Side-chain substitutions in a minibinder against LAMTOR2-B

Target, Ragulator complex protein LAMTOR2-B from Phlebobranchia: MLNPHDLTEILGQANTGGIQSTLLVNSHGALVAFSGFGDSAVRTKATISSNIWAAYEHTKHNALQEDALQCVLMACETGHVAIQRAGSSGLLLCMFADKTVGLGILKAKIECMSKFLNGPLNNITVS

Starting design, a 63-residue minibinder: NRRSIIELNMTVEGQDVTIYLDLEVPEDQEEETEEELEERKRALKAALAGPVSPLLRVWKAEN

The two are predicted to dock like this:
């Protein structure tokens, strides 16, 4: 049984060691929950993160590929980003980290949180 | 199913960006040739540059 306050608290548990913010985004690109630093652009980050995921899906459709995207990791000058499939209803978990967080650690953290949330998210009506 | 990773190296907004796509692939799906994989990487870079660019701008402005 997850309420918005509990969800925000769970997301905040990831925001250690250089991970700045953690977002949960629905299949429409809307922000479901957020914890961390930099709240002024959080809704825009949610939409864009969803668009990154959608861009892969559109490319897959045109190439007749049957693979399923599980995680996106990005390393750029500003820092590191992870986007991970969460639950079974098209939710995306996103983590934004500074460059001190290695991609391997970031991937491990987002996978761990995704697995922890998988049961609770599948028991929630996301409408 | 098997796991596969595609690594993309690209320049966006004047920055070098590396993107790793972690995929779950059906075991009965045929393996791509080296040429087919490189073509898919080019298509993916083209498709992803669009949404990655505004993300970098928004995040840079926050920092």
């Amino acid at each position: 049984m997850l309420n918005p306050h509990d969800l925000t608290e769970i997301l905040g548990q990831a925001n250690t060691g250089g991970i700045q913010s953690t977002l949960l985004v629905n299949s429409h690109g809307a922000l479901v929950a957020f914890s961390g630093f930099g709240d002024s652009a959080v809704r825009t980050k949610a939409t864009i993160s969803s668009n990154i995921w959608a861009a892969y899906e559109h490319t897959k459709h045109n190439a007749l590929q049957e693979d399923a995207l599980q995680c996106v990791l990005m390393a750029c000058e500003t820092g590191h980003v992870a986007i991970q499939r969460a639950g079974s209803s098209g939710l995306l978990l996103c983590m934004f980290a500074d460059k001190t967080v290695g991609l391997g650690i970031l991937k491990a953290k987002i996978e761990c949180m995704s697995k922890f949330l998988n049961g609770p998210l599948n028991n929630i009506t996301v409408s | 199913n098997r796991r596969s990773i595609i690594e993309l190296n690209m320049t966006v907004e004047g920055q070098d960006v590396t993107i790793y796509l972690d995929l779950e692939v059906p075991e009965d799906q045929e393996e791509e040739t080296e040429e087919e994989l490189e073509e898919r990487k080019r298509a993916l870079k083209a498709a992803l540059a669009g949404p990655v660019s505004p993300l970098l701008r928004v995040w840079k402005a926050e920092n």

The binder's second strand paired with the target strand running from Ala68 to Cys76. Its helix lay across the target helix bearing Lys45, Ile48, Ile52 and Tyr56. All structures and effects on binding described here came from computation, and none from experiment. Each step altered the working design, which was replaced only when a variant ranked higher.

1. L21M+D22M+V58T. Binder Leu21 packed against target Tyr56, Leu69 and Val72, Asp22 formed a salt bridge with target Lys107, and Val58 grazed the target helix. The variant ranked about level with the working design. Met21 kept only Tyr56, while Met22 preserved the strand pairing and lay against target Leu73 and Lys107. This nonpolar contact may have offset the lost bridge.

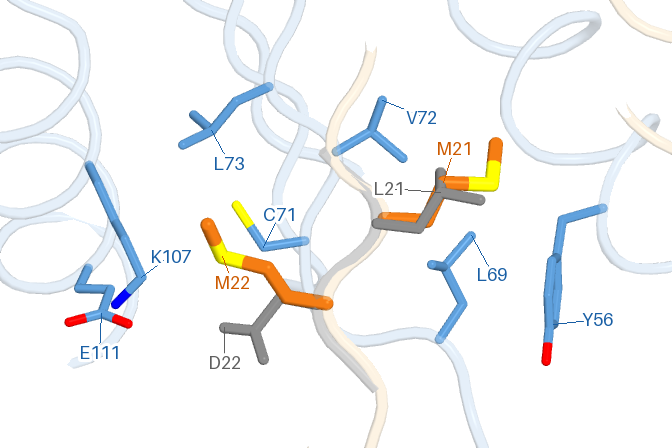
D22M and L21M near target Tyr56, Leu73 and Lys107, with old side chains gray, new ones orange and target residues blue. Only one of the repeated predictions is pictured each time, with dashes for its possible hydrogen bonds; a bond that most other predictions lack is treated as absent in the text.

2. T18I+Y20F+P26S. Binder Thr18 and Tyr20 made backbone hydrogen bonds to target Ala75 and Leu73, Tyr20 also covered target Leu103, and Pro26 touched target Glu66. Predicted binding hardly changed. Ser26 made little contact, but the backbone bonds and ring packing survived, suggesting that the tyrosine hydroxyl was dispensable.

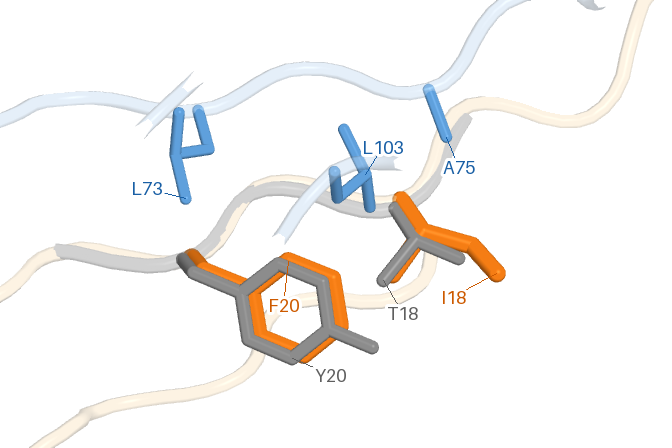
Y20F and T18I beside target Leu73, Ala75 and Leu103.

3. V25R+P26Y+W59S. Binder Val25 and Pro26 touched target Asp67 and Glu66. Trp59 hydrogen-bonded to target Gln20 and packed among target Thr78, His80, Val81 and Phe96. The ranking stayed about the same. Arg25 still met Asp67, Tyr26 only brushed Glu66, and Ser59 gave up nearly all the indole's contacts. The contacts did not explain why so large a loss was tolerated.

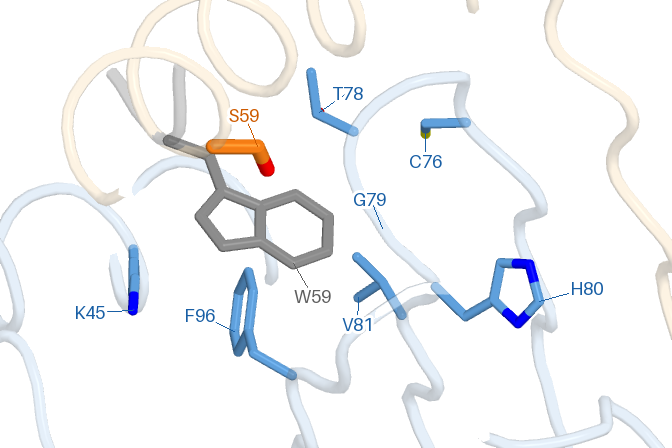
W59S with target Thr78, His80, Val81 and Phe96.

4. Y20F+L23F+L48Q+P54H. Binder Tyr20 covered target Leu73 and Leu103, and Leu23 sat against target Tyr56, Asp67 and Leu69. On the binder helix, Leu48 and Pro54 met target Ile52 and Ile48. No clear change in binding was predicted. Phe20 lost its packing on Leu73 and Phe23 lost Tyr56, but Gln48 reached Tyr56 and hydrogen-bonded to the Ile52 backbone, perhaps compensating.

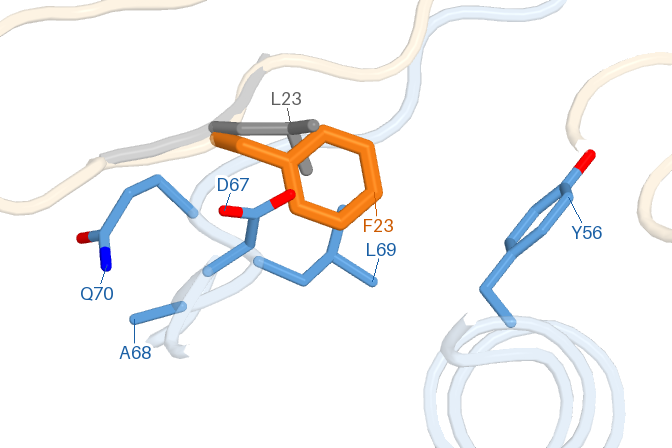
L23F near target Tyr56, Asp67 and Leu69.

5. E24K+R40M+P54L+E62Q. Binder Glu24 lay on target Gln70 and Pro54 on target Ile48, while Arg40 and Glu62 formed salt bridges with target Asp67 and Lys45. Together the substitutions were predicted to destabilize the complex. Lys24 kept its contacts, Met40 shifted to target Tyr56 and Lys60, and Leu54 lost its hold. Both salt bridges disappeared, a plausible cause.

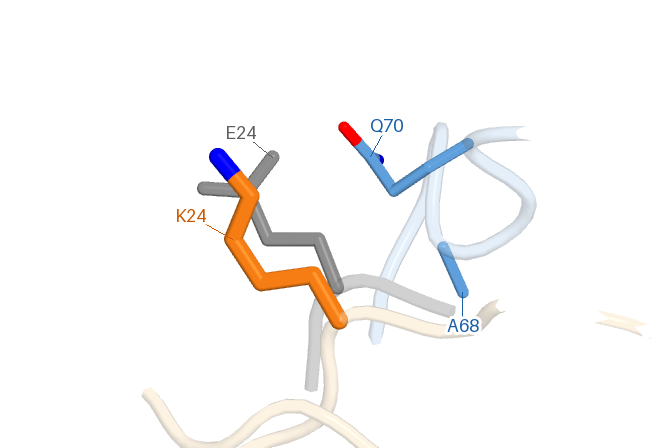
E24K beside target Ala68 and Gln70.

6. Q29I+P51A+L56I. Binder Gln29 hydrogen-bonded to the backbone of target Glu66, Pro51 touched target Asn51 and Ile52, and Leu56 touched target Cys76. The variant was predicted to bind more tightly and became the working design. Ile29 lost the hydrogen bond, Ala51 kept Ile52, and Ile56 kept Cys76. Alanine suits a helix better than proline and may have helped, although no substitution was isolated.

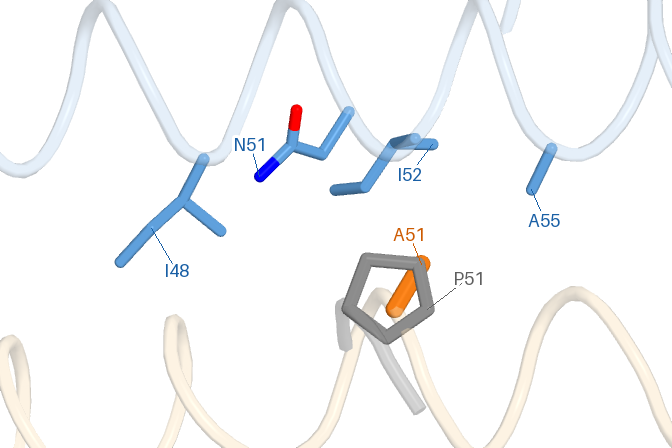
P51A against target Ile48, Asn51, Ile52 and Ala55.

7. D16Y+V17R+E32K. Binder Val17 packed on target Met74, while Asp16 and Glu32 only skimmed the target. This combination ranked lower. Arg17 formed a salt bridge with target Glu77 and Lys32 reached target Leu64, but the Met74 contact went, as did binder Gln15's backbone bonds to target Glu77 and Thr78. The new charge pair apparently did not repay those losses.

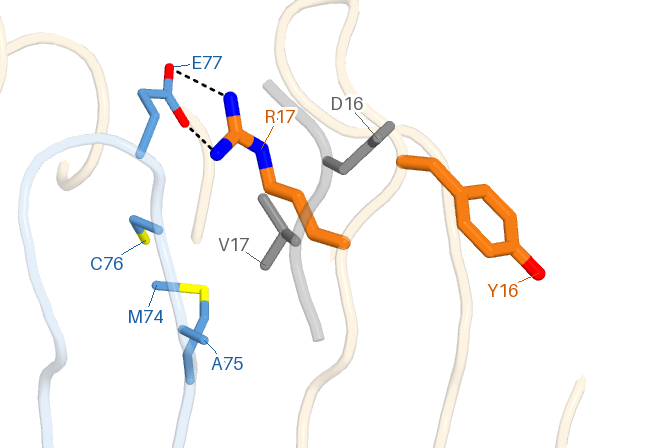
V17R and D16Y near target Met74, Cys76 and Glu77.

8. R3D+T18E+L23D+K60Y. Binder Arg3 touched target Gln70, Thr18 paired with target Ala75, Leu23 packed on target Tyr56, Asp67 and Leu69, and Lys60 grazed target Thr78. The variant was predicted to bind far more weakly. Asp3 lost contact. Asp23 hydrogen-bonded to Tyr56 but left Leu69, and binder Arg40 lost its bridge to Asp67. A carboxylate in this largely nonpolar site, near an acidic residue, was probably costly.

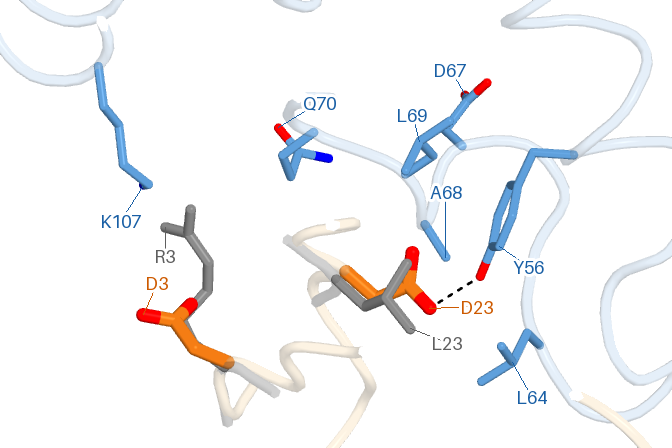
L23D and R3D with target Tyr56, Asp67, Leu69 and Lys107.

9. E24Y+L55H+K60D. Binder Glu24 hydrogen-bonded to target Gln70, Leu55 packed on target Ile48 and Phe96, and Lys60 lay at the edge of target Thr78. These changes were expected to hurt. Tyr24 lost the Gln70 bond, and the more polar His55 left Phe96 for target Thr44 and Thr47. Asp60 touched Thr78, whose bonds to binder Gln15 vanished. Poorer hydrophobic packing probably contributed.

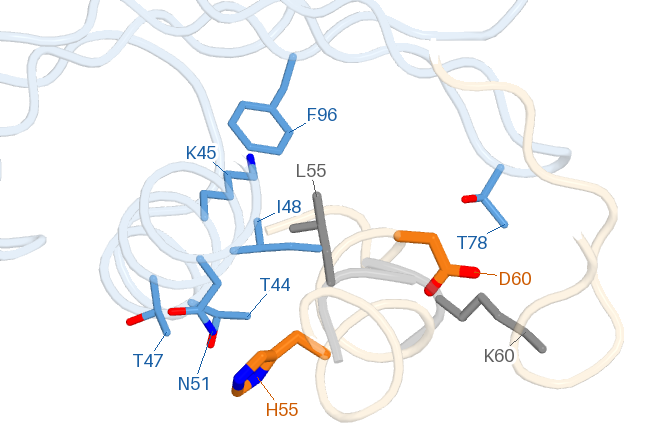
L55H and K60D near target Thr44, Ile48, Thr78 and Phe96.

10. Q15E+I19V+A49R+P54A. Binder Gln15 hydrogen-bonded to the target loop at Glu77 and Thr78, Ile19 and Pro54 touched target Met74 and Ile48, and Ala49 had no stable contact. The set was predicted to stabilize the complex and was carried forward. All four positions kept much the same contacts, leaving the cause uncertain. A carboxylate can accept strong hydrogen bonds from backbone amides, and removing another proline may have favored the helix.

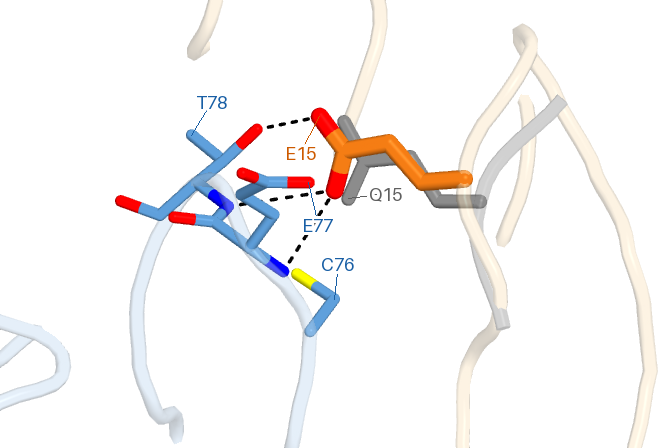
Q15E at target Cys76, Glu77 and Thr78.

11. E32S+K45T+I56L. Binder Glu32 brushed target Gln65, binder Lys45 made no lasting contact, and Ile56 packed on target Cys76. The ranking was essentially unchanged. Ser32 and Thr45 stayed clear of the target and Leu56 kept Cys76, so either aliphatic isomer seemed adequate there.

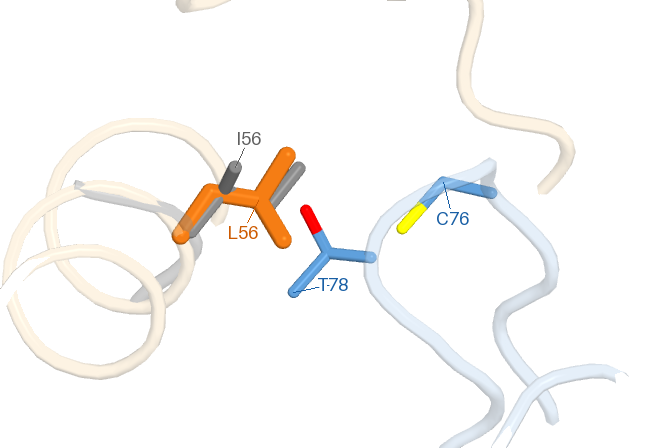
I56L beside target Cys76 and Thr78.

12. R3K+E15V+V25A+E62D. Binder Arg3 lay near target Lys107, Glu15 bonded to the target's Glu77–Thr78 loop, Val25 touched target Asp67, and Glu62 bridged to target Lys45. Weaker binding was predicted. Val15 touched target Cys76 but lost the loop hydrogen bonds. The shorter Asp62 kept the bridge, yet lost packing and lay near target Asp39, risking repulsion. Either change could have been responsible.

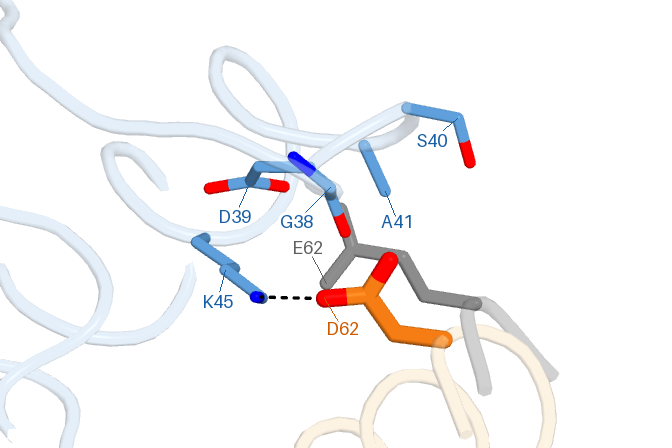
E62D near target Asp39, Ala41 and Lys45.

13. E32S+K45T+R57K. Of binder Glu32, Lys45 and Arg57, only the first reached the target, lightly, at Gln65. The variant ranked alongside the working design. None of the replacements made a stable contact, consistent with positions outside the interface.

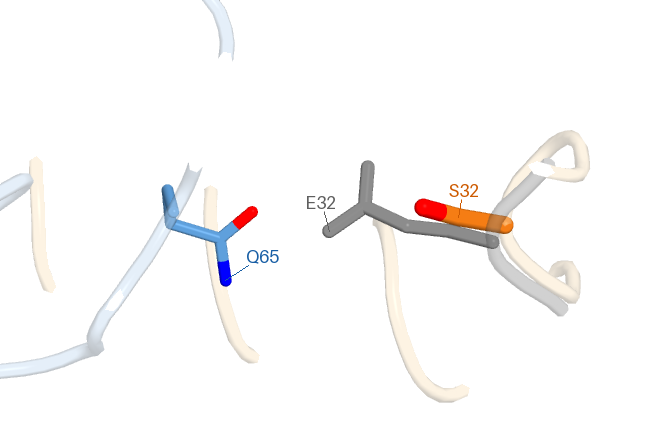
E32S near target Gln65.

14. E15D+V19N+L48E+A51F. Binder Glu15 bonded to the target's Glu77–Thr78 loop and Val19 touched target Met74. Leu48 packed on target Ile52 and Ala55, and Ala51 on target Asn51 and Ile52. The variant ranked far lower. Its placement on the target was too uncertain to assign contacts. Polar groups at nonpolar sites, a bulky ring between the helices and a shorter reach to the loop could all have contributed.

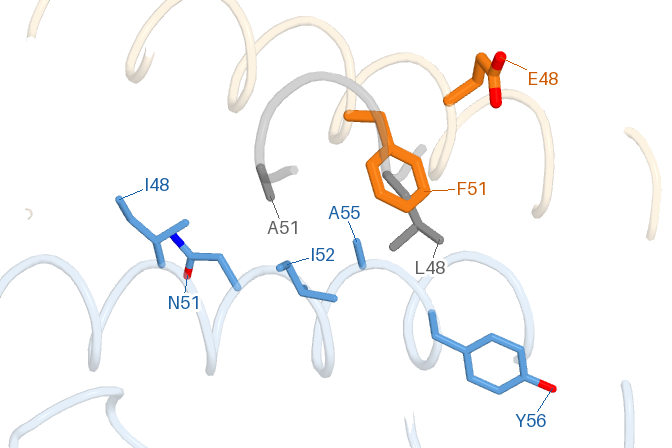
A51F and L48E, laid onto the earlier design's pose, near target Asn51, Ile52 and Ala55.

15. D22A+L23M+P26V+E32K. Binder Asp22 bridged to target Lys107, Leu23 packed on target Tyr56, Asp67 and Leu69, and Pro26 and Glu32 lay by target Glu66 and Gln65. The complex was predicted to be less stable. Lys32 gained a hydrogen bond to Gln65, but Met23 kept only Asp67. Ala22 lost the bridge without the added packing that methionine had offered in step 1. Both losses probably counted.

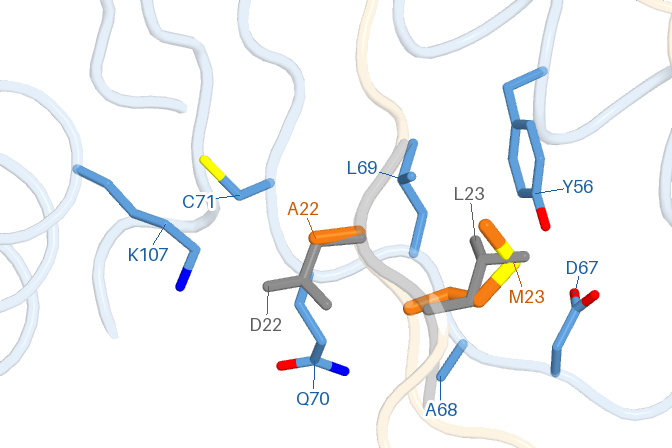
D22A and L23M with target Tyr56, Leu69, Cys71 and Lys107.

16. L23Y+E24D+L55I+E62G. Binder Leu23 touched target Tyr56, Asp67 and Leu69, and Glu24 touched target Gln70. Leu55 nestled against target Lys45, Ile48, Met74 and Phe96, and Glu62 bridged to that lysine. The variant ranked lower. Tyr23 lost Asp67, Ile55 lost Met74 and Gly62 made no contact. Binder Arg40 also lost its bridge to Asp67, so missing charge pairs again offered a likely explanation.

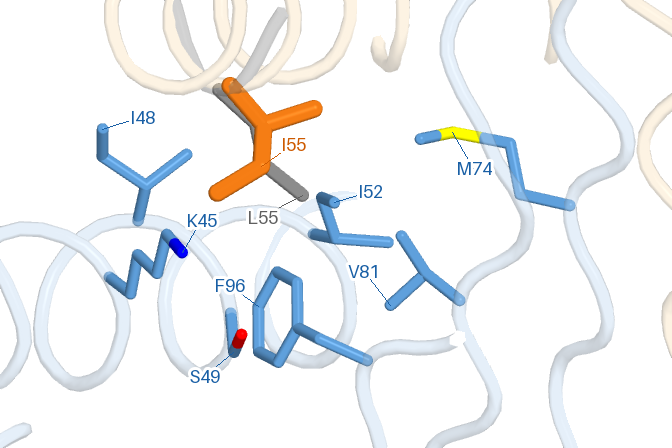
L55I among target Lys45, Ile48, Met74 and Phe96.

17. E15I+R40Y+A54R. Binder Glu15 bonded to the target's Glu77–Thr78 loop, Arg40 bonded to target Tyr56 and bridged to Asp67, and Ala54 touched target Ile48. The substitutions were expected to hurt binding. Arg54 kept Ile48, Ile15 merely packed on Glu77, and Tyr40 moved to target Thr59 and His61. Packing apparently could not replace the polar bonds.

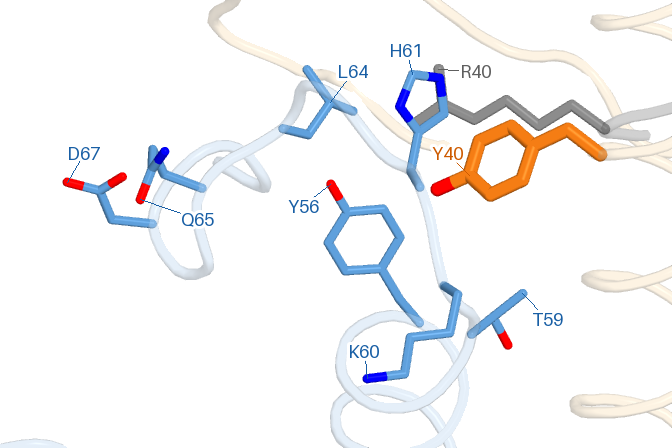
R40Y near target Tyr56, Thr59, His61 and Asp67.

18. I29R+E32S+I56L. Binder Ile29 and Glu32 skirted target Glu66 and Gln65, and Ile56 touched target Cys76. Predicted binding stayed much the same. Leu56 kept its contact, while Arg29 gained a salt bridge with target Asp67 and a bond to the Gln65 backbone. Such bonds from an exposed loop may add little, because water competes for them.

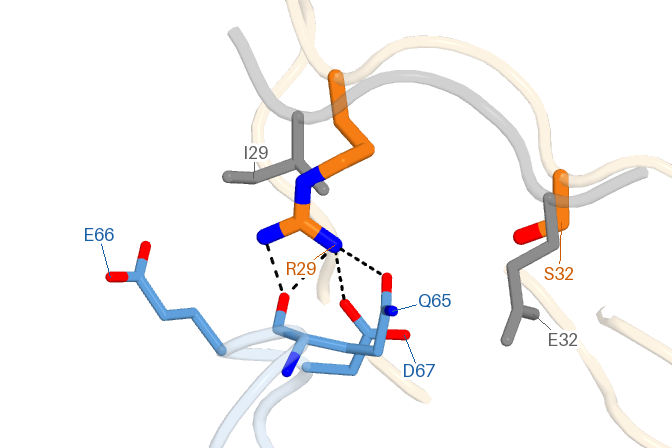
I29R and E32S beside target Gln65, Glu66 and Asp67.

The best design combined steps 6 and 10, carrying Q15E+I19V+Q29I+A49R+P51A+P54A+L56I. It ranked higher than the starting design, and its interface was predicted with confidence.

Final design: NRRSIIELNMTVEGEDVTVYLDLEVPEDIEEETEEELEERKRALKAALRGAVSALIRVWKAEN

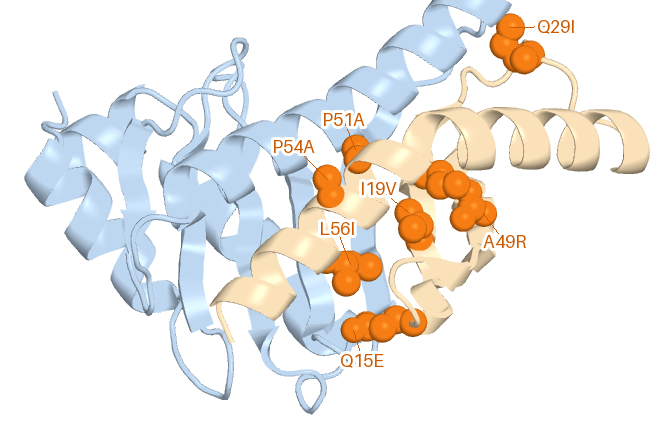
The final complex, with the target pale blue, the binder pale orange and side chains that differ from the start as orange spheres.

Because substitutions came in groups, individual preferences remained inferences. The predictions favored a binder strand paired with the target through residues 18, 20, 22 and 24, with an aromatic ring at 20 over target Leu103. They favored leucine at 23 against target Tyr56 and Leu69, leucine at 55 against target Ile48, Met74 and Phe96, small nonpolar residues at 17 and 19, and alanine at 51 and 54 facing the target helix. Trp59 made extensive contacts but appeared replaceable.

Around this core, the predictions favored Glu15 for the target's Glu77–Thr78 loop, Arg40 for target Asp67, Glu62 for target Lys45, and aspartate or methionine at 22 beside target Lys107. Every variant that replaced Glu24 also ranked lower, for unclear reasons. The changes to avoid, on these predictions, were acids at 23 or 48, polar residues at 19 or 55, bulk at 51, and shortening or removing the polar groups at 15, 40 and 62.